Scientist: How does an antibody grip a helix where leucine and alanine sit among acidic side chains? It has to cover the greasy parts without stranding the charges. Our target is a ZZ-type domain-containing protein from Xanthomonadaceae.

Target: MRHAQVPVFPCDICGTRCKAGAGVHGFQRIPGYDLIVCRNCFQTNHDGWAPMHEEAFENHLALKDIRLPARNAQGWYPREP

Starting Fv: VH: QVQLVQSGAEVKKPGSSVKVSCKASGGTIRNSIISWVRQAPGQGLEWMGWILPVQGAANYAQKFQGRVIITADESSNTAYMELNSLKSEDTAVYYCAKQLVVYLSDDDGYYTFVLNIWGQGTMVTVSS VL: DIVLTQTPLSLPVSLGDQASISCRSSQSLQESKRNSRLHWYLQKPGQSPKLLIYKLSERASGVPDRFSGSGSGTDFTLKISRVEAEDLGVYFCSQGERDGRLTFGAGTKLELK

Colleague: The structures and binding changes here are computed predictions, not observations. Numbering is sequential along each chain. Antibody residues carry VH or VL; all others are the target's.

Scientist: Does the VH S32I + VH V54L + VH Y103W + VL R98K variant hold on more tightly?

Colleague: Seemingly not; its predicted grip loosens greatly. The pose shifts, losing the VH S32 hydrogen bond to E55, aromatic packing against E58 and L68, and the VL salt bridge to D65. VH L54 leaves C14 and only grazes P10 and G15.

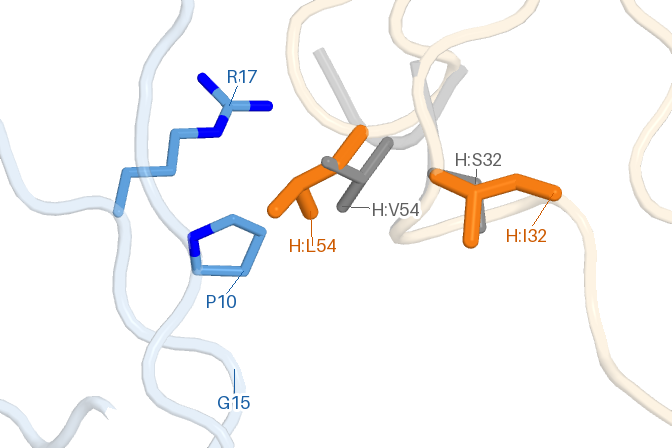
VH V54L + VH S32I near P10, G15 and R17, with the old binder laid onto the new pose (old side chains gray, new orange, target blue). Throughout, dashed lines are the polar contacts of just the one model drawn; a bond that most other predictions lack is treated as absent in the text.

Scientist: Does VH L52F + VH Q55L + VH Y111F favour binding or disfavour it?

Colleague: Disfavours it, in the model. VH F52 covers more helix and VH F111 keeps A62, but leucine cannot make glutamine's hydrogen bonds to D12 and H60. VH S32 also releases E55.

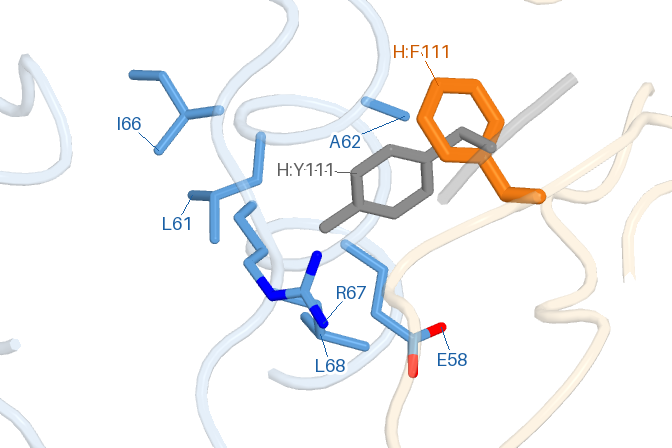
VH Y111F near L61, A62 and I66.

Scientist: Does VH N31P + VH Q55V + VL R98K bring stronger binding?

Colleague: Yes, stronger binding is predicted, making this the baseline. Proline preserves the contacts with E55, A56 and N59, perhaps while stiffening its loop. Valine rests against P10 and D12, lysine keeps the D65 salt bridge, and VH Y111 gains a hydrogen bond to D65's backbone. No substitution can be credited alone.

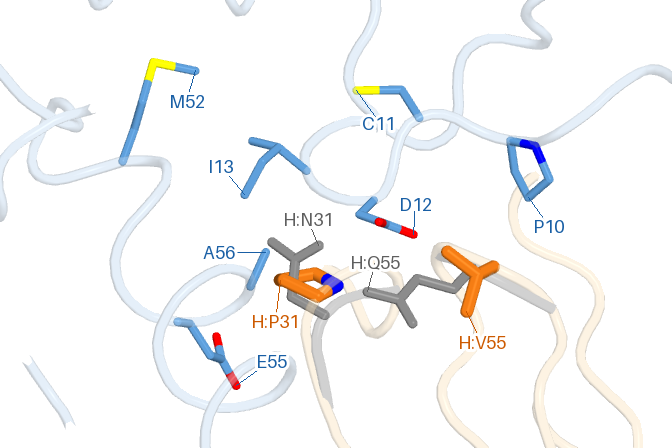
VH N31P + VH Q55V near P10, D12, E55 and A56.

Scientist: Does VH P31H + VH V55M + VL K98Y tighten the hold?

Colleague: Seemingly not; the modelled grip is far looser. Histidine adds contacts with I13 and C14, but methionine abandons P10 and D12 for L63 and K64. Neutral tyrosine cannot keep the D65 salt bridge.

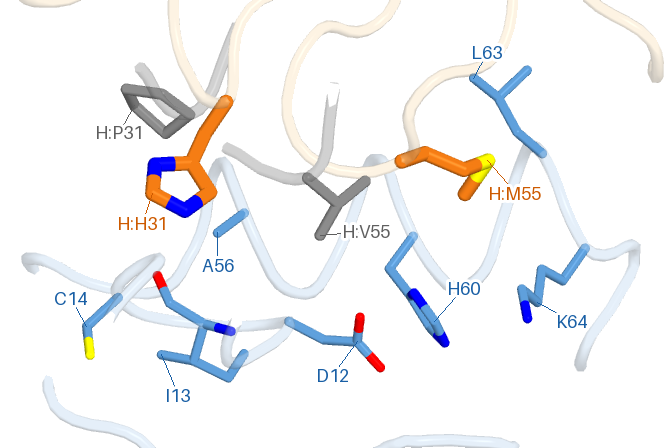
VH P31H + VH V55M near I13, C14, L63 and K64.

Scientist: Does VH V54S + VH D107T + VH Y111D + VL G100N favour binding?

Colleague: It is predicted to disfavour it heavily, and no reliable pose emerges. Replacing the tyrosine that bonds to A62 and D65 could set an acid against D65, though that is inference.

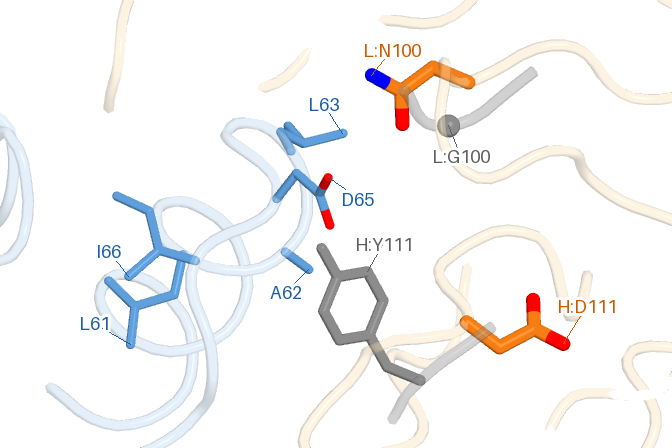
VH Y111D + VL G100N, laid onto the earlier pose, near A62, L63 and D65.

Scientist: Does VH V54I + VL G100K bind more strongly than the baseline?

Colleague: No, computed binding weakens. Isoleucine spreads from C14 to I13 and G15, but the new lysine finds no lasting partner. VH F113 loses L63, and VL K98 loses its D65 salt bridge.

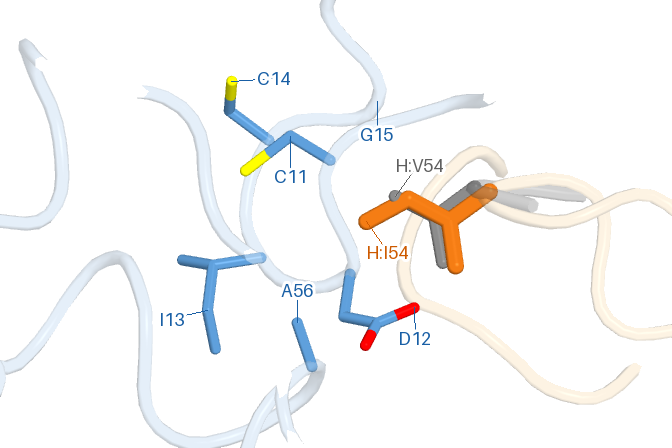
VH V54I near I13, C14 and G15.

Scientist: Does the VH P31T + VH D108S variant hold tighter?

Colleague: Seemingly not; its predicted grip loosens. Threonine hydrogen-bonds to E55, while VH S32 stops doing so. Backbone hydrogen bonds to R67 and D65 disappear, and a new salt bridge from VH D107 to R67 apparently cannot compensate.

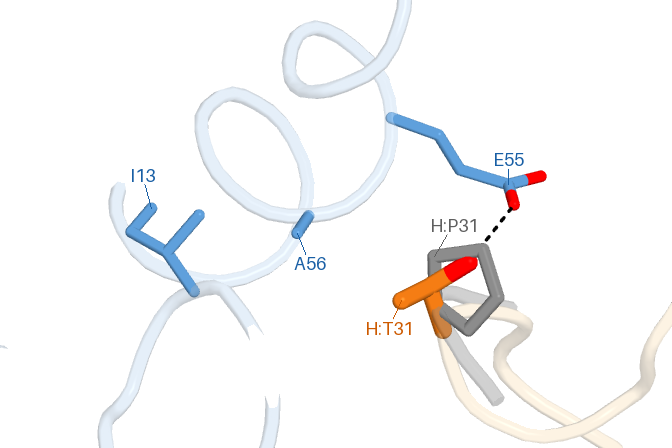
VH P31T near I13, E55 and A56.

Scientist: Does VH S32G + VH G109D favour binding or disfavour it?

Colleague: Strongly disfavours it, by prediction, leaving the pose uncertain. Glycine lacks the hydroxyl that bonds to E55, and aspartate may crowd the spot where VH G109 skims R67 and L68.

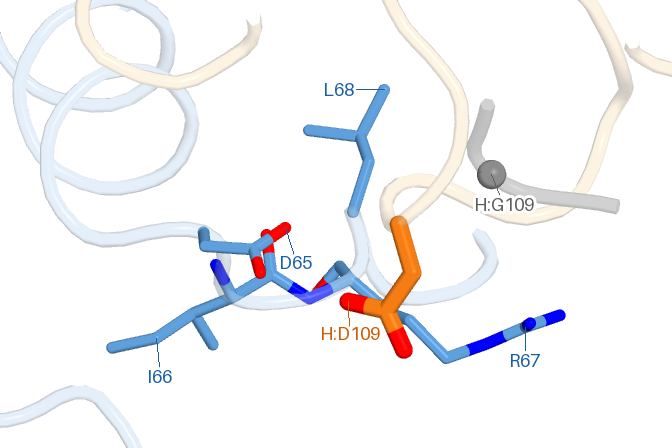
VH G109D, laid onto the earlier pose, near D65, R67 and L68.

Scientist: Does VH I33N + VH V55T strengthen binding?

Colleague: No, expected binding weakens sharply, with no dependable pose. Both substitutions make nonpolar contacts more polar, at N59 and L63 and at P10 and D12, which plausibly makes burial costlier.

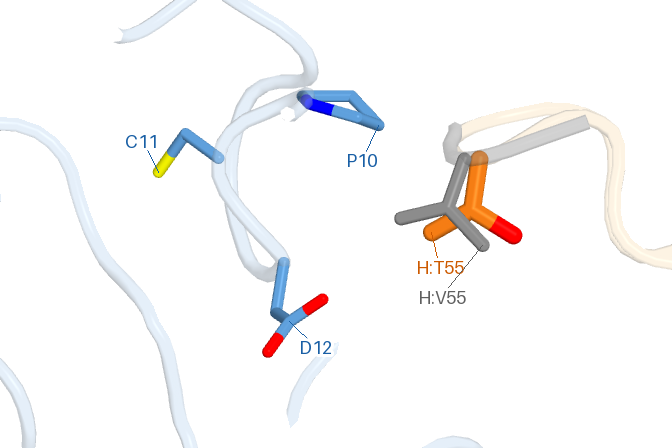
VH V55T, laid onto the earlier pose, near P10 and D12.

Scientist: Does VH L52T + VL G100V give a firmer hold?

Colleague: Seemingly not; the computed grip loosens greatly. Both positions go from brushing L63 to sitting against it, while VH F113 loses it. That exchange hardly explains so large a drop.

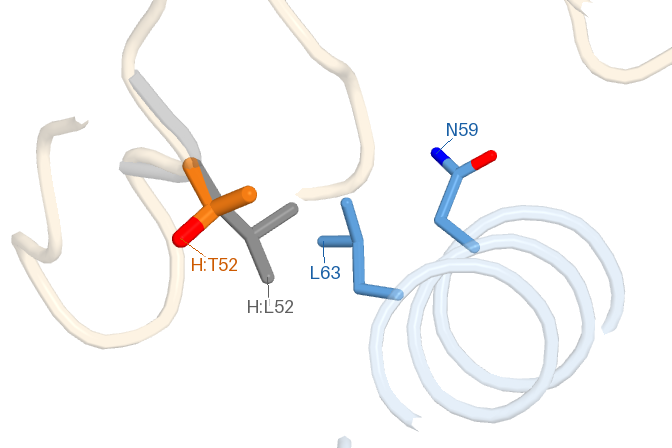
VH L52T near N59 and L63.

Scientist: Does VH S32Y + VH K98T favour binding?

Colleague: The model disfavours it heavily and gives no trustworthy pose. The serine hydrogen-bonds to E55 and the lysine neutralises it, so replacing both probably leaves that acid poorly partnered.

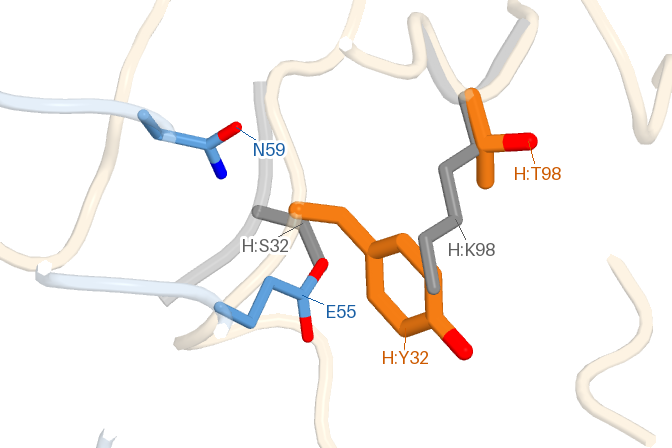
VH S32Y + VH K98T, laid onto the earlier pose, near E55 and N59.

Scientist: Does VH V101P + VH Y111R bring stronger binding?

Colleague: Yes, predicted binding strengthens, and this becomes the baseline. Proline keeps valine's contact with A62. Arginine retains tyrosine's hydrogen bond to A62's backbone and adds a D65 salt bridge, though VH Y103 loses its packing against E58. Charge pairing, loop stiffening or both may help.

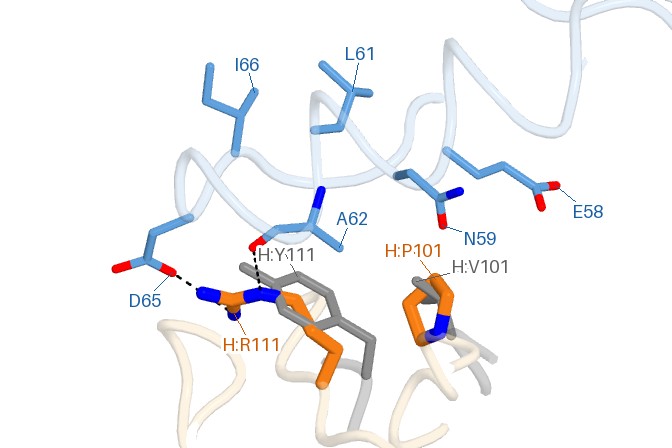
VH Y111R + VH V101P near E58, A62 and D65.

Scientist: Does the VH I33P + VH V55T + VH R111L variant hold on more tightly?

Colleague: Seemingly not; its modelled grip is much looser. Leucine lies against E58, A62 and L68 but forfeits the D65 salt bridge. Threonine stays by P10, while proline loses N59. E55 also loses its bonds to VH S32 and VH K98.

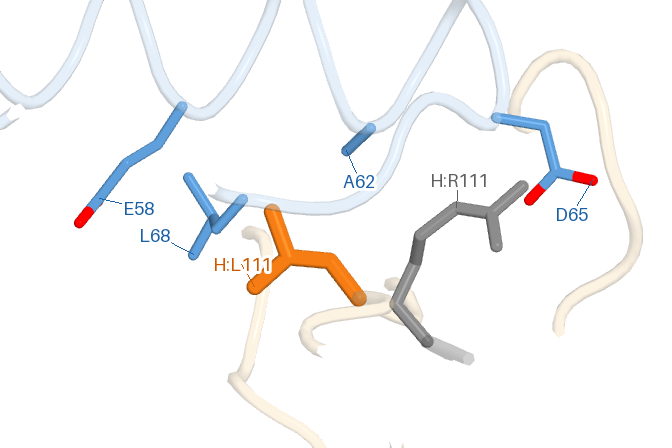
VH R111L near E58, A62, D65 and L68.

Scientist: Does VH R30I + VH S32L + VH F113Y favour binding or disfavour it?

Colleague: Disfavours it, the prediction says. VH position 30 still only grazes C14, and tyrosine adds a hydrogen bond to A62's backbone. Leucine touches E55 without bonding to it, a plausible cost.

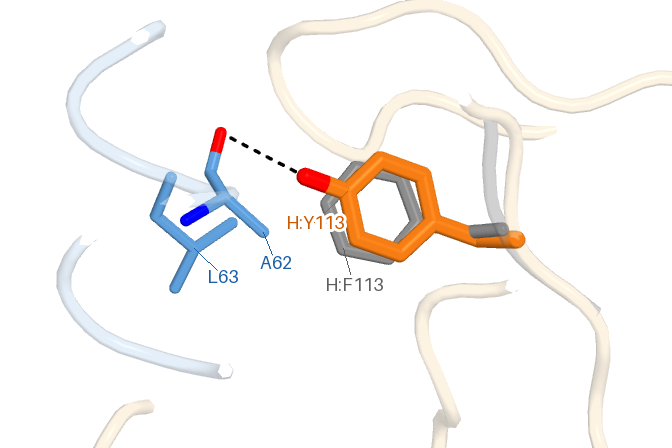
VH F113Y near A62 and L63.

Scientist: Does VH A57Q + VH Y103W + VH Y110R + VH R111A bind more strongly than the baseline?

Colleague: Yes, stronger binding is computed, and all four carry forward. Tryptophan hydrogen-bonds to E58 and extends the packing from L68 across E58, L61 and A62. VH position 110, previously unengaged, takes over the D65 salt bridge, while alanine keeps A62. VH G109 gains a backbone hydrogen bond with L68; glutamine makes no lasting contact. The same tryptophan finds no steady partner in round one, so context seems to matter.

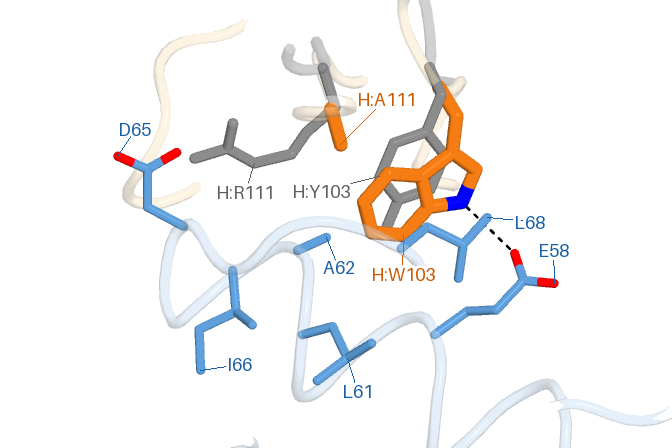
VH Y103W + VH R111A near E58, L61, A62 and L68.

Scientist: Does VH R110L + VL D99F tighten the hold?

Colleague: Seemingly not; the predicted grip stays similar, so the baseline stands. Leucine lies along D65, I66 and R67, and phenylalanine meets K64. That packing may offset the lost salt bridge.

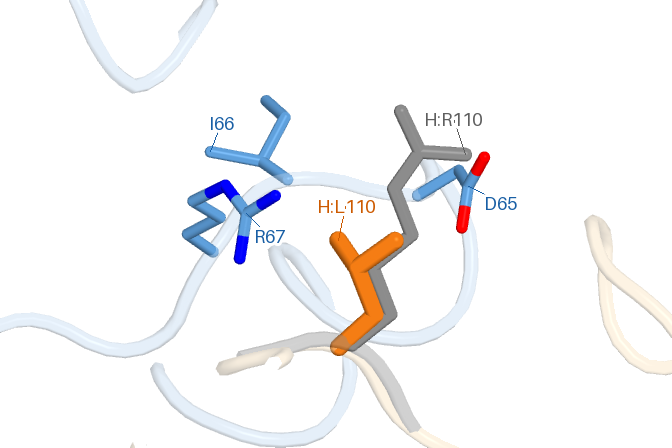
VH R110L near D65, I66 and R67.

Scientist: Does VH S32R + VH I33G + VH D107T + VH G109L favour binding?

Colleague: It is predicted to disfavour it severely, with the pose unresolved. The hydroxyl for E55 and the side chain covering N59 and L63 are gone, and leucine might disturb the backbone pairing with L68.

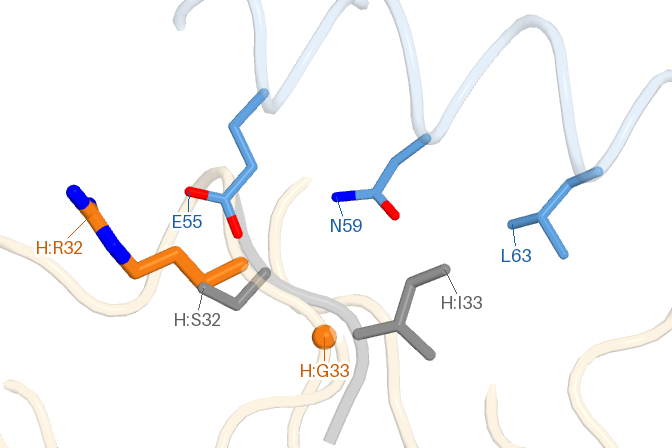
VH S32R + VH I33G near E55, N59 and L63.

Scientist: Does VH L52I + VH V55Q + VH Q99L + VH P101R strengthen binding?

Colleague: No, modelled binding weakens greatly. Isoleucine meets L63, glutamine trades P10 for H60, and arginine bonds to E58 and N59. However, VH position 99 no longer brushes N59, and VH S32 releases E55. These contacts explain the drop only partly.

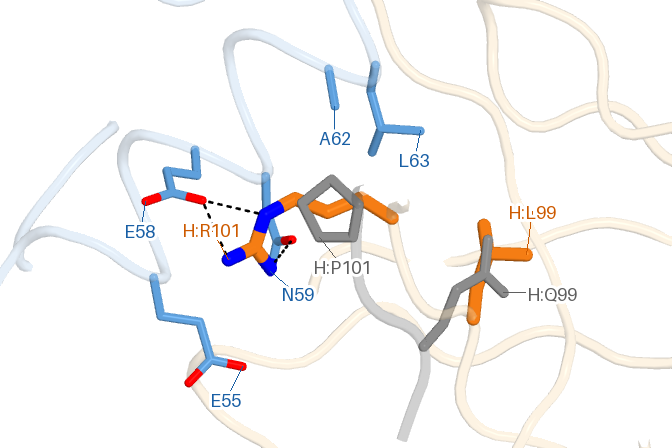
VH P101R + VH Q99L near E55, E58, N59 and A62.

Scientist: Which design is best overall?

Colleague: The one from round fifteen, predicted to bind far better than the start. It carries VH N31P + VH Q55V + VH A57Q + VH V101P + VH Y103W + VH Y110R + VH Y111A + VL R98K.

Final Fv: VH: QVQLVQSGAEVKKPGSSVKVSCKASGGTIRPSIISWVRQAPGQGLEWMGWILPVVGQANYAQKFQGRVIITADESSNTAYMELNSLKSEDTAVYYCAKQLPVWLSDDDGRATFVLNIWGQGTMVTVSS VL: DIVLTQTPLSLPVSLGDQASISCRSSQSLQESKRNSRLHWYLQKPGQSPKLLIYKLSERASGVPDRFSGSGSGTDFTLKISRVEAEDLGVYFCSQGEKDGRLTFGAGTKLELK

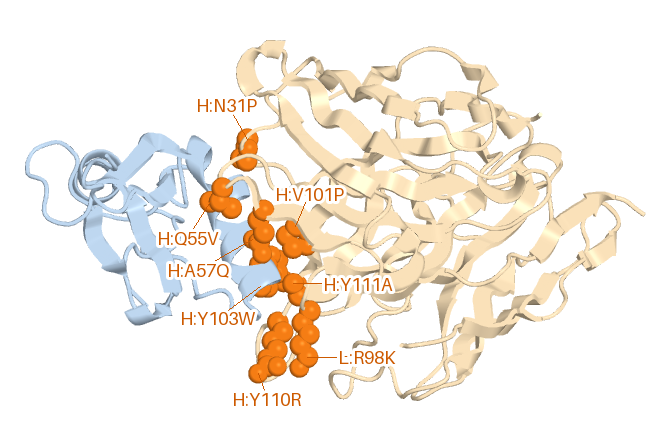
The whole final complex, target pale blue and binder pale orange, with side chains differing from the start as orange spheres.

Scientist: So what does this target want?

Colleague: The predictions favour a nonpolar centre flanked by partners for the acids. VH I33, VH W50 and VH F113 cover L63, VH P101 and VH A111 meet A62, and the large ring of VH W103 reaches L61 and L68. E55 takes a small hydroxyl at VH S32 and a positive charge at VH K98, with VH P31 alongside. D65 pairs with VL K98 and VH R110, although added packing can apparently replace the latter's charge. Compact valines at VH 54 and 55 suit P10, D12 and C14.

They discourage replacing VH S32 or VH I33, enlarging VH G109 or VL G100, and putting an acid beside D65, though each of these comes bundled with other substitutions. Extra contacts are not expected to pay if E55 loses its partners.